# Designing a minibinder against a pentatricopeptide repeat protein

The target was a pentatricopeptide repeat-containing protein from rosids.

Target sequence: MSRRDVVSWNAIVSGHAQNGHLCKALLLFNEMRKTRQRPDSITVVSLLQACASIGALHQGKWIHNFVTKSCLGPCILIDTALVDMYSKCGDLGSAHKCFDRMPQQDLVSWSSIIAGYGSHGKGETALRMYSDFLHTGIQPNHVIYLSILSACSHNGLVDQGLSFFHSMTKDFRDRTKT

Starting minibinder: NELEVYRMMRDQIIADYREEAKKLRENGGKNSPETEARIREFLPQAAELLEEIAERIKELEEEEAKQ

Predicted structure:
Amino acid sequence: MSRRDVVSWNAIVSGHAQNGHLCKALLLFNEMRKTRQRPDSITVVSLLQACASIGALHQGKWIHNFVTKSCLGPCILIDTALVDMYSKCGDLGSAHKCFDRMPQQDLVSWSSIIAGYGSHGKGETALRMYSDFLHTGIQPNHVIYLSILSACSHNGLVDQGLSFFHSMTKDFRDRTKT
Amino acid sequence: NELEVYRMMRDQIIADYREEAKKLRENGGKNSPETEARIREFLPQAAELLEEIAERIKELEEEEAKQ
Repeated sequence: MSRRDVVSWNAIVSGHAQNGHLCKALLLFNEMRKTRQRPDSITVVSLLQACASIGALHQGKWIHNFVTKSCLGPCILIDTALVDMYSKCGDLGSAHKCFDRMPQQDLVSWSSIIAGYGSHGKGETALRMYSDFLHTGIQPNHVIYLSILSACSHNGLVDQGLSFFHSMTKDFRDRTKT
Repeated sequence: NELEVYRMMRDQIIADYREEAKKLRENGGKNSPETEARIREFLPQAAELLEEIAERIKELEEEEAKQ
């Protein structure tokens, strides 16, 4: 019975993180990093997602420090999770810095940074980020539409929100016409 | 429980900072450019976080002492 292999450690740490036991997850993570079973991207992403969900910024920064030290390499899953954690925690400077450093921003990272600016009173910045997103050529989906609609709602941008809603419904119609 | 996690984070940051700083001092010029860049990014990041965490620990200890 090997409770100490990477798969077992990931399951234990992720399980506590997902059930809202962030403190216990972090203590177990620190025990894991002292073993020969070094934490990997799965463990890191699970912890960052937990930090994001409850706004645990210091803990998220601490995980980020581990990522920097450990050379987990460029990893789109970790990078996206960092952007999301900082965005939800309201450290928009760090979120944007992490976003800009990604080799290639994906739809999830765009959605996270737009929602982060929107939910923290930066509605005009969220609109500019959405404009930048449209220039990338990445095909919008419902996730990024919800991000910009939520940003408009939180910032009282009613006309802009209605315009984006109409764009979303038109895009849905065009896809079903194939 | 919160205080326990913050103290653990502080202690680990200090240990990590010393370990990485030692690599710059002892391996001068032997580190790859990638390793040196990583360490130079890490050290100020860790120092800034250590200050924030230390302040939070003091606040939590004061709250505990009032009980």

All structures and binding effects described here came from computation rather than measurement.

## Around the target's Lys69 and the binder's loop

The first variant carried Glu20Gln, in helix 1 of the binder, where the glutamate had packed against the target's Lys69. Under this mutation, predicted affinity fell sharply. No reliable pose emerged. Losing a negative charge beside the lysine may have been responsible, and the starting design remained the current lead.

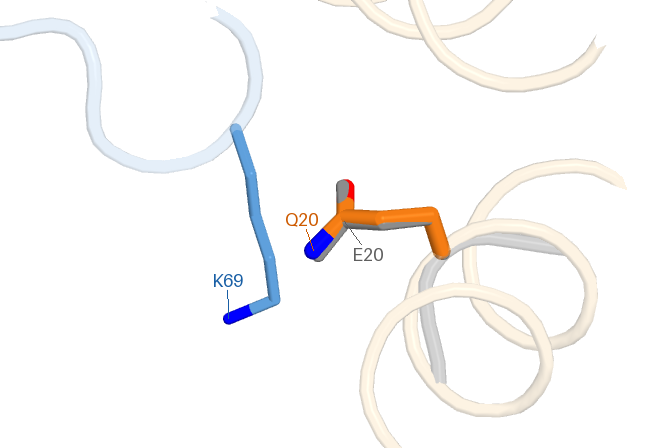
Glu20Gln beside the target's Lys69, overlaid on the earlier pose, with the old side chain gray, the new one orange and target residues blue. In every panel, a dashed line is a polar contact in that particular model; the description keeps to bonds found in a majority of the models.

The next variant combined Asn31Leu, in the loop, with Glu51Lys, in helix 2. Neither original residue had touched the target consistently. The pair rendered the binder more potent in the prediction and was carried into a new lead. The replacements made no steady contact either, so contacts did not explain the gain, and neither mutation could be credited alone.

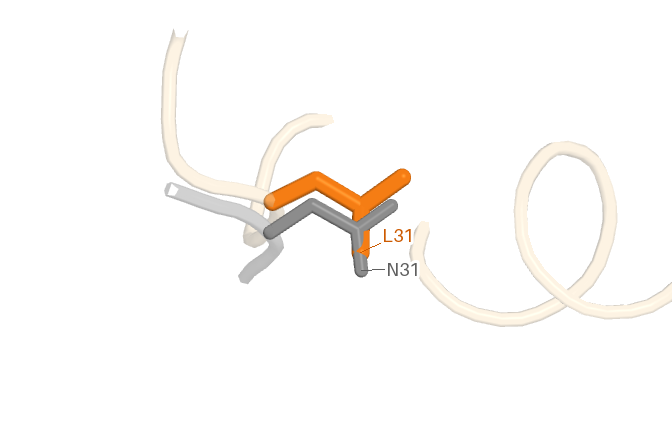
Asn31Leu, with no target residue near enough to be drawn.

## The surface around the target's Trp62

Ile13Thr changed a helix 1 residue that had packed against the target's Trp62. For predicted binding it was beneficial, and this variant became the current lead. Thr13 formed a hydrogen bond to Trp62. Threonine is branched like isoleucine but carries a hydroxyl, which probably suited a tryptophan able to make polar as well as nonpolar contacts.

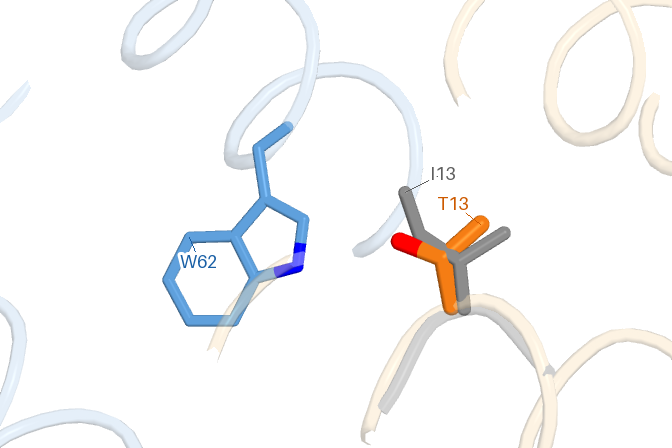
Ile13Thr and the target's Trp62.

Met8Ser and Gln45Gly were tried together. In helix 1, Met8 had lain against the target's Leu26, Leu27, Asn30 and Trp62; in helix 2, Gln45 had hydrogen-bonded to its Asn65 and Thr68. The mutations left a weaker predicted binder and were discarded. Ser8 made only a hydrogen bond to Asn30, the binder's Gln12 lost its own bond to that residue, and Gly45 merely grazed Asn65. Lost packing, lost bonds or glycine's tendency to loosen helices could each have contributed.

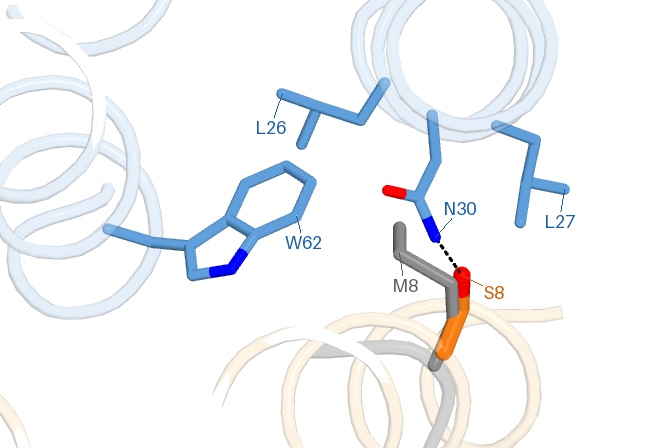
Met8Ser with the target's Leu26, Leu27, Asn30 and Trp62.

Ile53Phe and Glu55Lys replaced two helix 2 residues that had no steady target contact. Together they had little effect on modelled binding, and the lead was retained. Phe53 reached the target's His58 and Trp62, while Lys55 stayed clear. However, the binder's Leu49 shifted from Trp62 to Asn65, and its Phe42 lost Thr68, so the new packing may simply have offset the old.

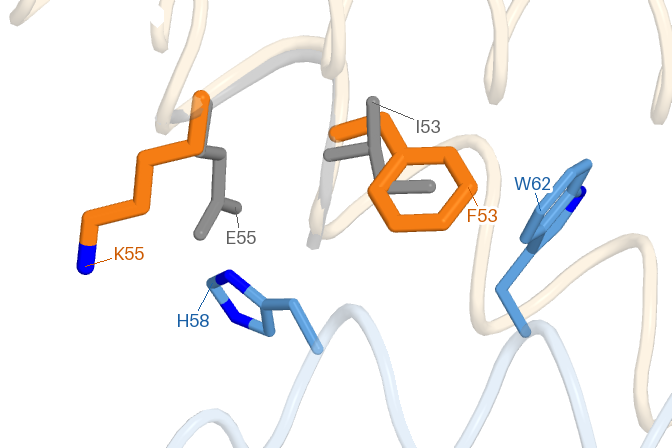
Ile53Phe and Glu55Lys with the target's His58 and Trp62.

Met9Leu and Gln12Arg both altered helix 1. Met9 had packed against the target's Gln59 and Trp62; Gln12 had touched Asn30, Arg33 and Trp62, hydrogen-bonding to the first. Predicted affinity moved steeply downward, and the variant was dropped. Its placement on the target was uncertain. An arginine beside the target's Arg33 might have been repelled, although that effect was not isolated.

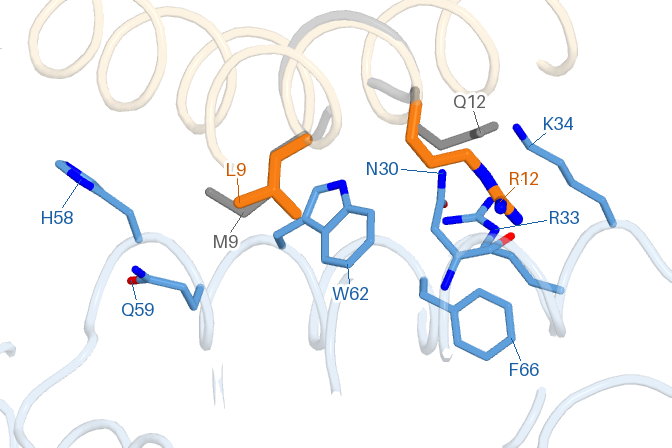
Gln12Arg and Met9Leu, overlaid on the earlier pose, among target residues including Asn30, Arg33, Gln59 and Trp62.

## Along the target's Asn65 and Lys69

Ala46Ile enlarged a helix 2 residue that had only brushed the target's Asn65. It made the modelled binder less potent than the current lead and was not kept. Ile46 gained no further contact, while the binder lost Gln12's bond to Asn30, Glu20's packing on Lys69 and Arg38's bond to the Lys69 backbone. The added bulk may have nudged the helices out of position.

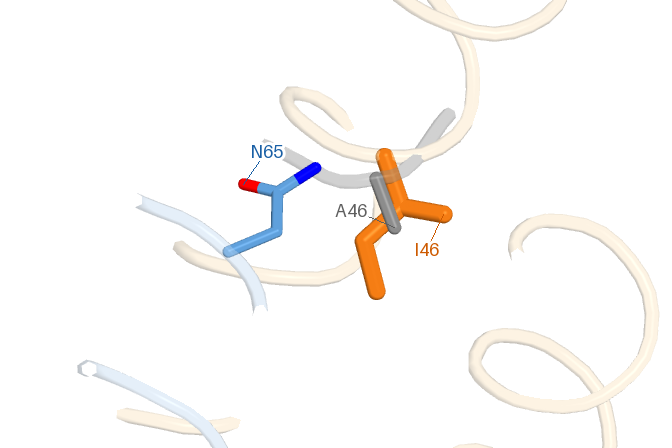
Ala46Ile and the target's Asn65.

Glu19Asn replaced a helix 1 residue that had formed a salt bridge with the target's Lys69. It was highly detrimental to predicted binding and was set aside. No dependable pose was found. The charge was gone, but asparagine is also a poor helix former, which may have mattered more.

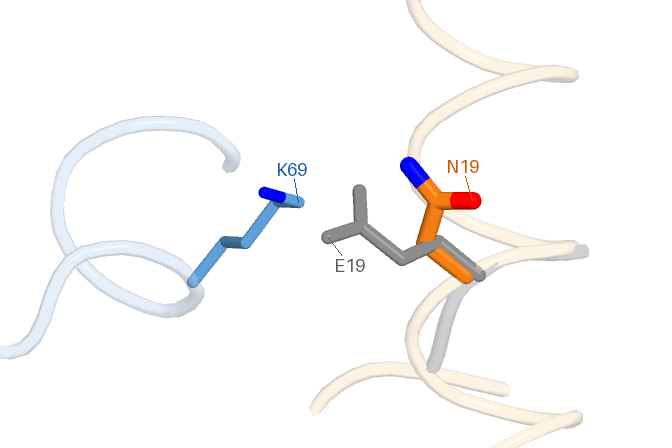
Glu19Asn beside the target's Lys69, overlaid on the earlier pose.

## The target's Gln59, Trp62 and Thr68

Met9Phe was paired with Arg38Trp. Met9 had rested on the target's Gln59 and Trp62, while Arg38, in helix 2, had touched Thr68 and Cys71 and hydrogen-bonded to the Lys69 backbone. The pair left a much weaker predicted binder, so the lead stood. Phe9 kept both contacts and added Leu26, which the binder's Val5 lost; Trp38 retained only Thr68. Crowding at position 9, the missing backbone bond, or both could have been responsible.

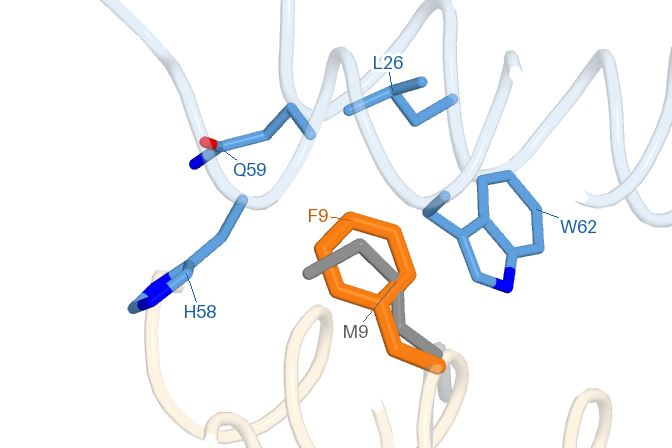
Met9Phe with the target's Leu26, His58, Gln59 and Trp62.

Met9Leu was then tried alone, again replacing the methionine against the target's Gln59 and Trp62. It weakened computed binding and was not adopted. Leu9 preserved both contacts and added a backbone hydrogen bond to Trp62, but the binder's Val5 again lost Leu26. Flexible, unbranched methionine probably fitted here better than either leucine or phenylalanine.

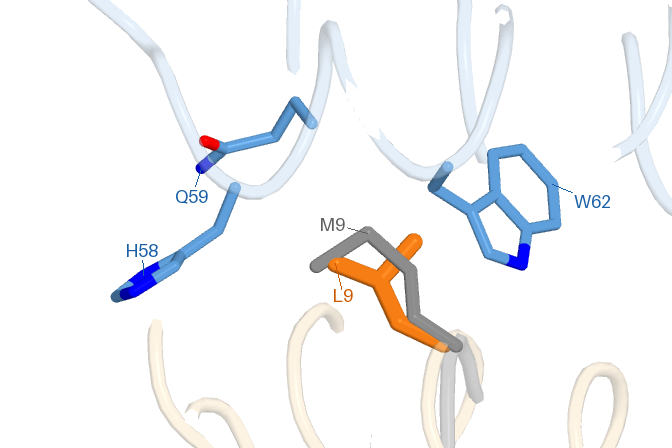
Met9Leu with the target's His58, Gln59 and Trp62.

## Polar contacts along the binder's helices

Glu19Tyr put an aromatic ring in place of the glutamate paired with the target's Lys69. Predicted affinity hardly moved, and the lead was unchanged. Tyr19 made no steady contact, and the binder's Arg38 and Phe42 lost Cys71 and Thr68, respectively. The salt bridge therefore seemed dispensable, suggesting that lost charge alone had not explained the asparagine result.

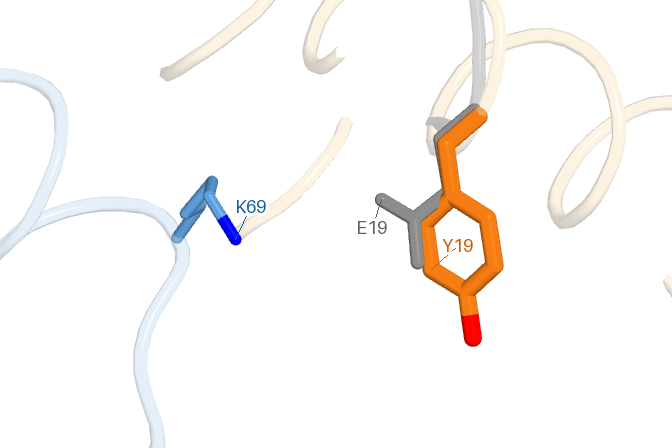
Glu19Tyr and the target's Lys69.

Asn1Phe accompanied Gln45Tyr. The terminal Asn1 had scarcely reached the target's Cys23, whereas Gln45 had hydrogen-bonded to Asn65 and Thr68. The combination rendered the binder less potent in the model and was discarded. Phe1 packed against Cys23, and Tyr45 against Lys61, His64 and Asn65, with a hydrogen bond to the target's Tyr86. These contacts may not have repaid the loss of glutamine's bonds, though either mutation could have been at fault.

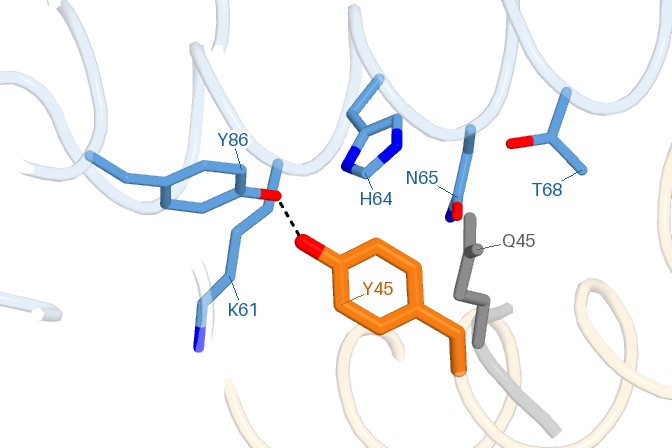
Gln45Tyr with the target's Lys61, His64, Asn65, Thr68 and Tyr86.

Gln12Val and Glu19His replaced the glutamine touching the target's Asn30, Arg33 and Trp62 and the glutamate bridging to Lys69. For predicted binding the pair was roughly neutral, and it was not carried forward. Val12 touched only Trp62, His19 had no steady partner, and the binder's Phe42 lost Thr68. Apparently neither the bond to Asn30 nor the salt bridge was essential.

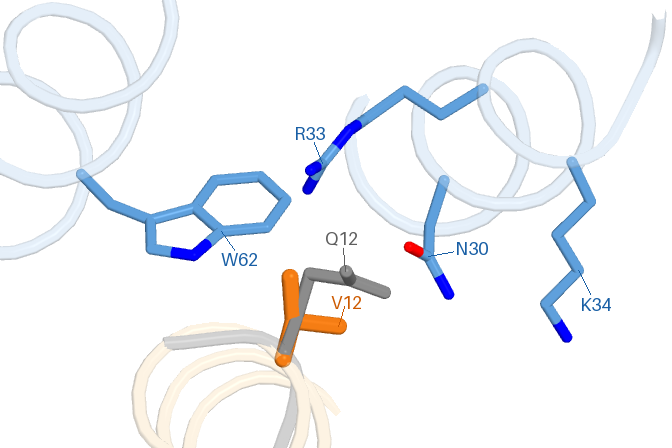
Gln12Val with the target's Asn30, Arg33, Lys34 and Trp62.

## The target's basic residues and their neighbors

Glu52Lys reversed the charge of a helix 2 residue that had formed a salt bridge with the target's Lys61. It left a weaker predicted binder and was rejected. Lys52 only skimmed His58 and Lys61, although the binder's Arg38 gained packing on Lys69. Exchanging attraction for repulsion was the likely cost.

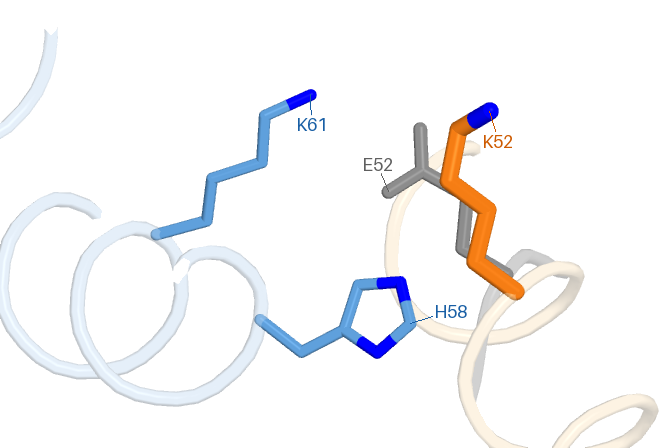
Glu52Lys with the target's His58 and Lys61.

Asp16Arg reversed a charge in helix 1, where the aspartate had bridged to the target's Arg33 and packed against Lys69. It greatly weakened modelled binding, and the lead stayed. The complex could not be modelled with confidence. Removing an acid from between two basic residues was probably costly, and a positive replacement may have added repulsion.

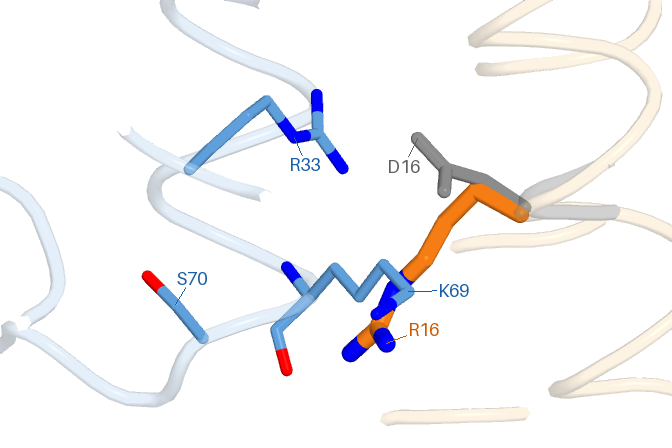
Asp16Arg, overlaid on the earlier pose, with the target's Arg33, Lys69 and Ser70.

Met9Leu was combined with Phe42Ile. Met9 had contacted the target's Gln59 and Trp62, and Phe42, in helix 2, had covered Asn65, Thr68 and Lys69. Predicted affinity dropped markedly, and the variant was abandoned. No trustworthy pose remained. Because Met9Leu alone had cost less, losing the broad phenyl ring probably added to the damage.

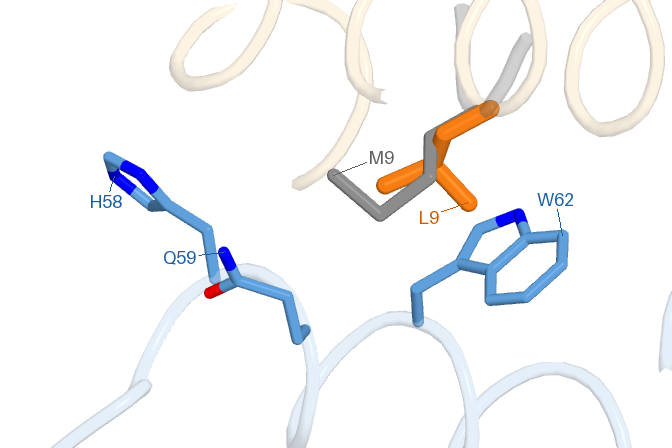
Met9Leu, overlaid on the earlier pose, with the target's His58, Gln59 and Trp62.

Asp16Ser and Phe42Trp changed the acid between the target's Arg33 and Lys69 and the ring against its Asn65, Thr68 and Lys69. They made the binder far less potent in the prediction and were not kept. The binding pose was again unresolved. The missing charge, an oversized ring, or both might have been the cause.

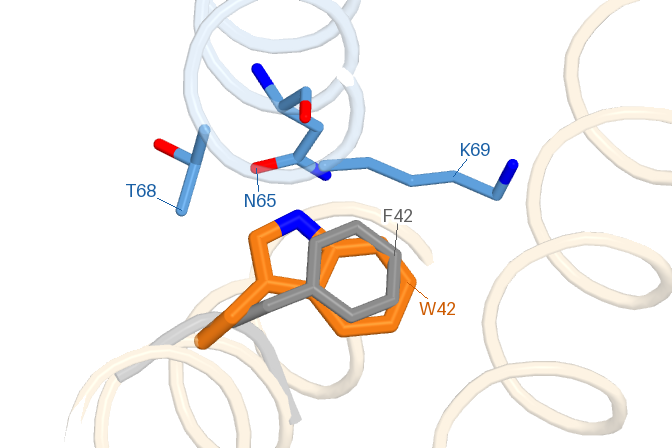
Phe42Trp, overlaid on the earlier pose, with the target's Asn65, Thr68 and Lys69.

## What the predictions favor

The best design carried Ile13Thr, Asn31Leu and Glu51Lys. Its interface was modelled confidently, and it was predicted to bind far better than the starting design.

Final sequence: NELEVYRMMRDQTIADYREEAKKLRENGGKLSPETEARIREFLPQAAELLKEIAERIKELEEEEAKQ

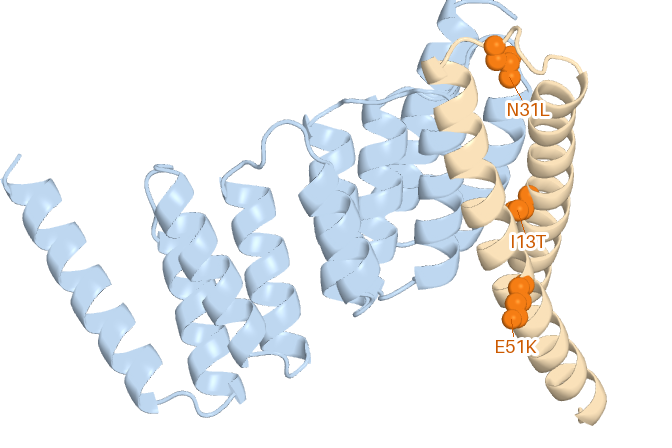
The final complex, with the target pale blue, the binder pale orange and side chains differing from the start as orange spheres.

Against the patch formed by the target's Leu26, Leu27 and Trp62, the predictions favored nonpolar packing from the binder's Val5, Met8 and Met9, with a small hydrogen-bonding threonine at position 13. Along the target's Asn65, Thr68 and Lys69, they favored keeping Phe42, the hydrogen bonds of Arg38 and Gln45, and a small residue at 46. The evidence for positions 8, 38, 42 and 45 came only from paired mutations, and Val5 was never varied.

The target's Arg33, Lys69 and Lys61 were best met by acids at binder positions 16, 20 and 52. Position 19 tolerated tyrosine, and histidine alongside valine at 12, but not asparagine. Leu31 and Lys51 helped as a pair without steadily touching the target. The predictions argued against positive charges facing the target's basic residues, against leucine at 9, and against assuming that a larger side chain with more contacts would bind more tightly.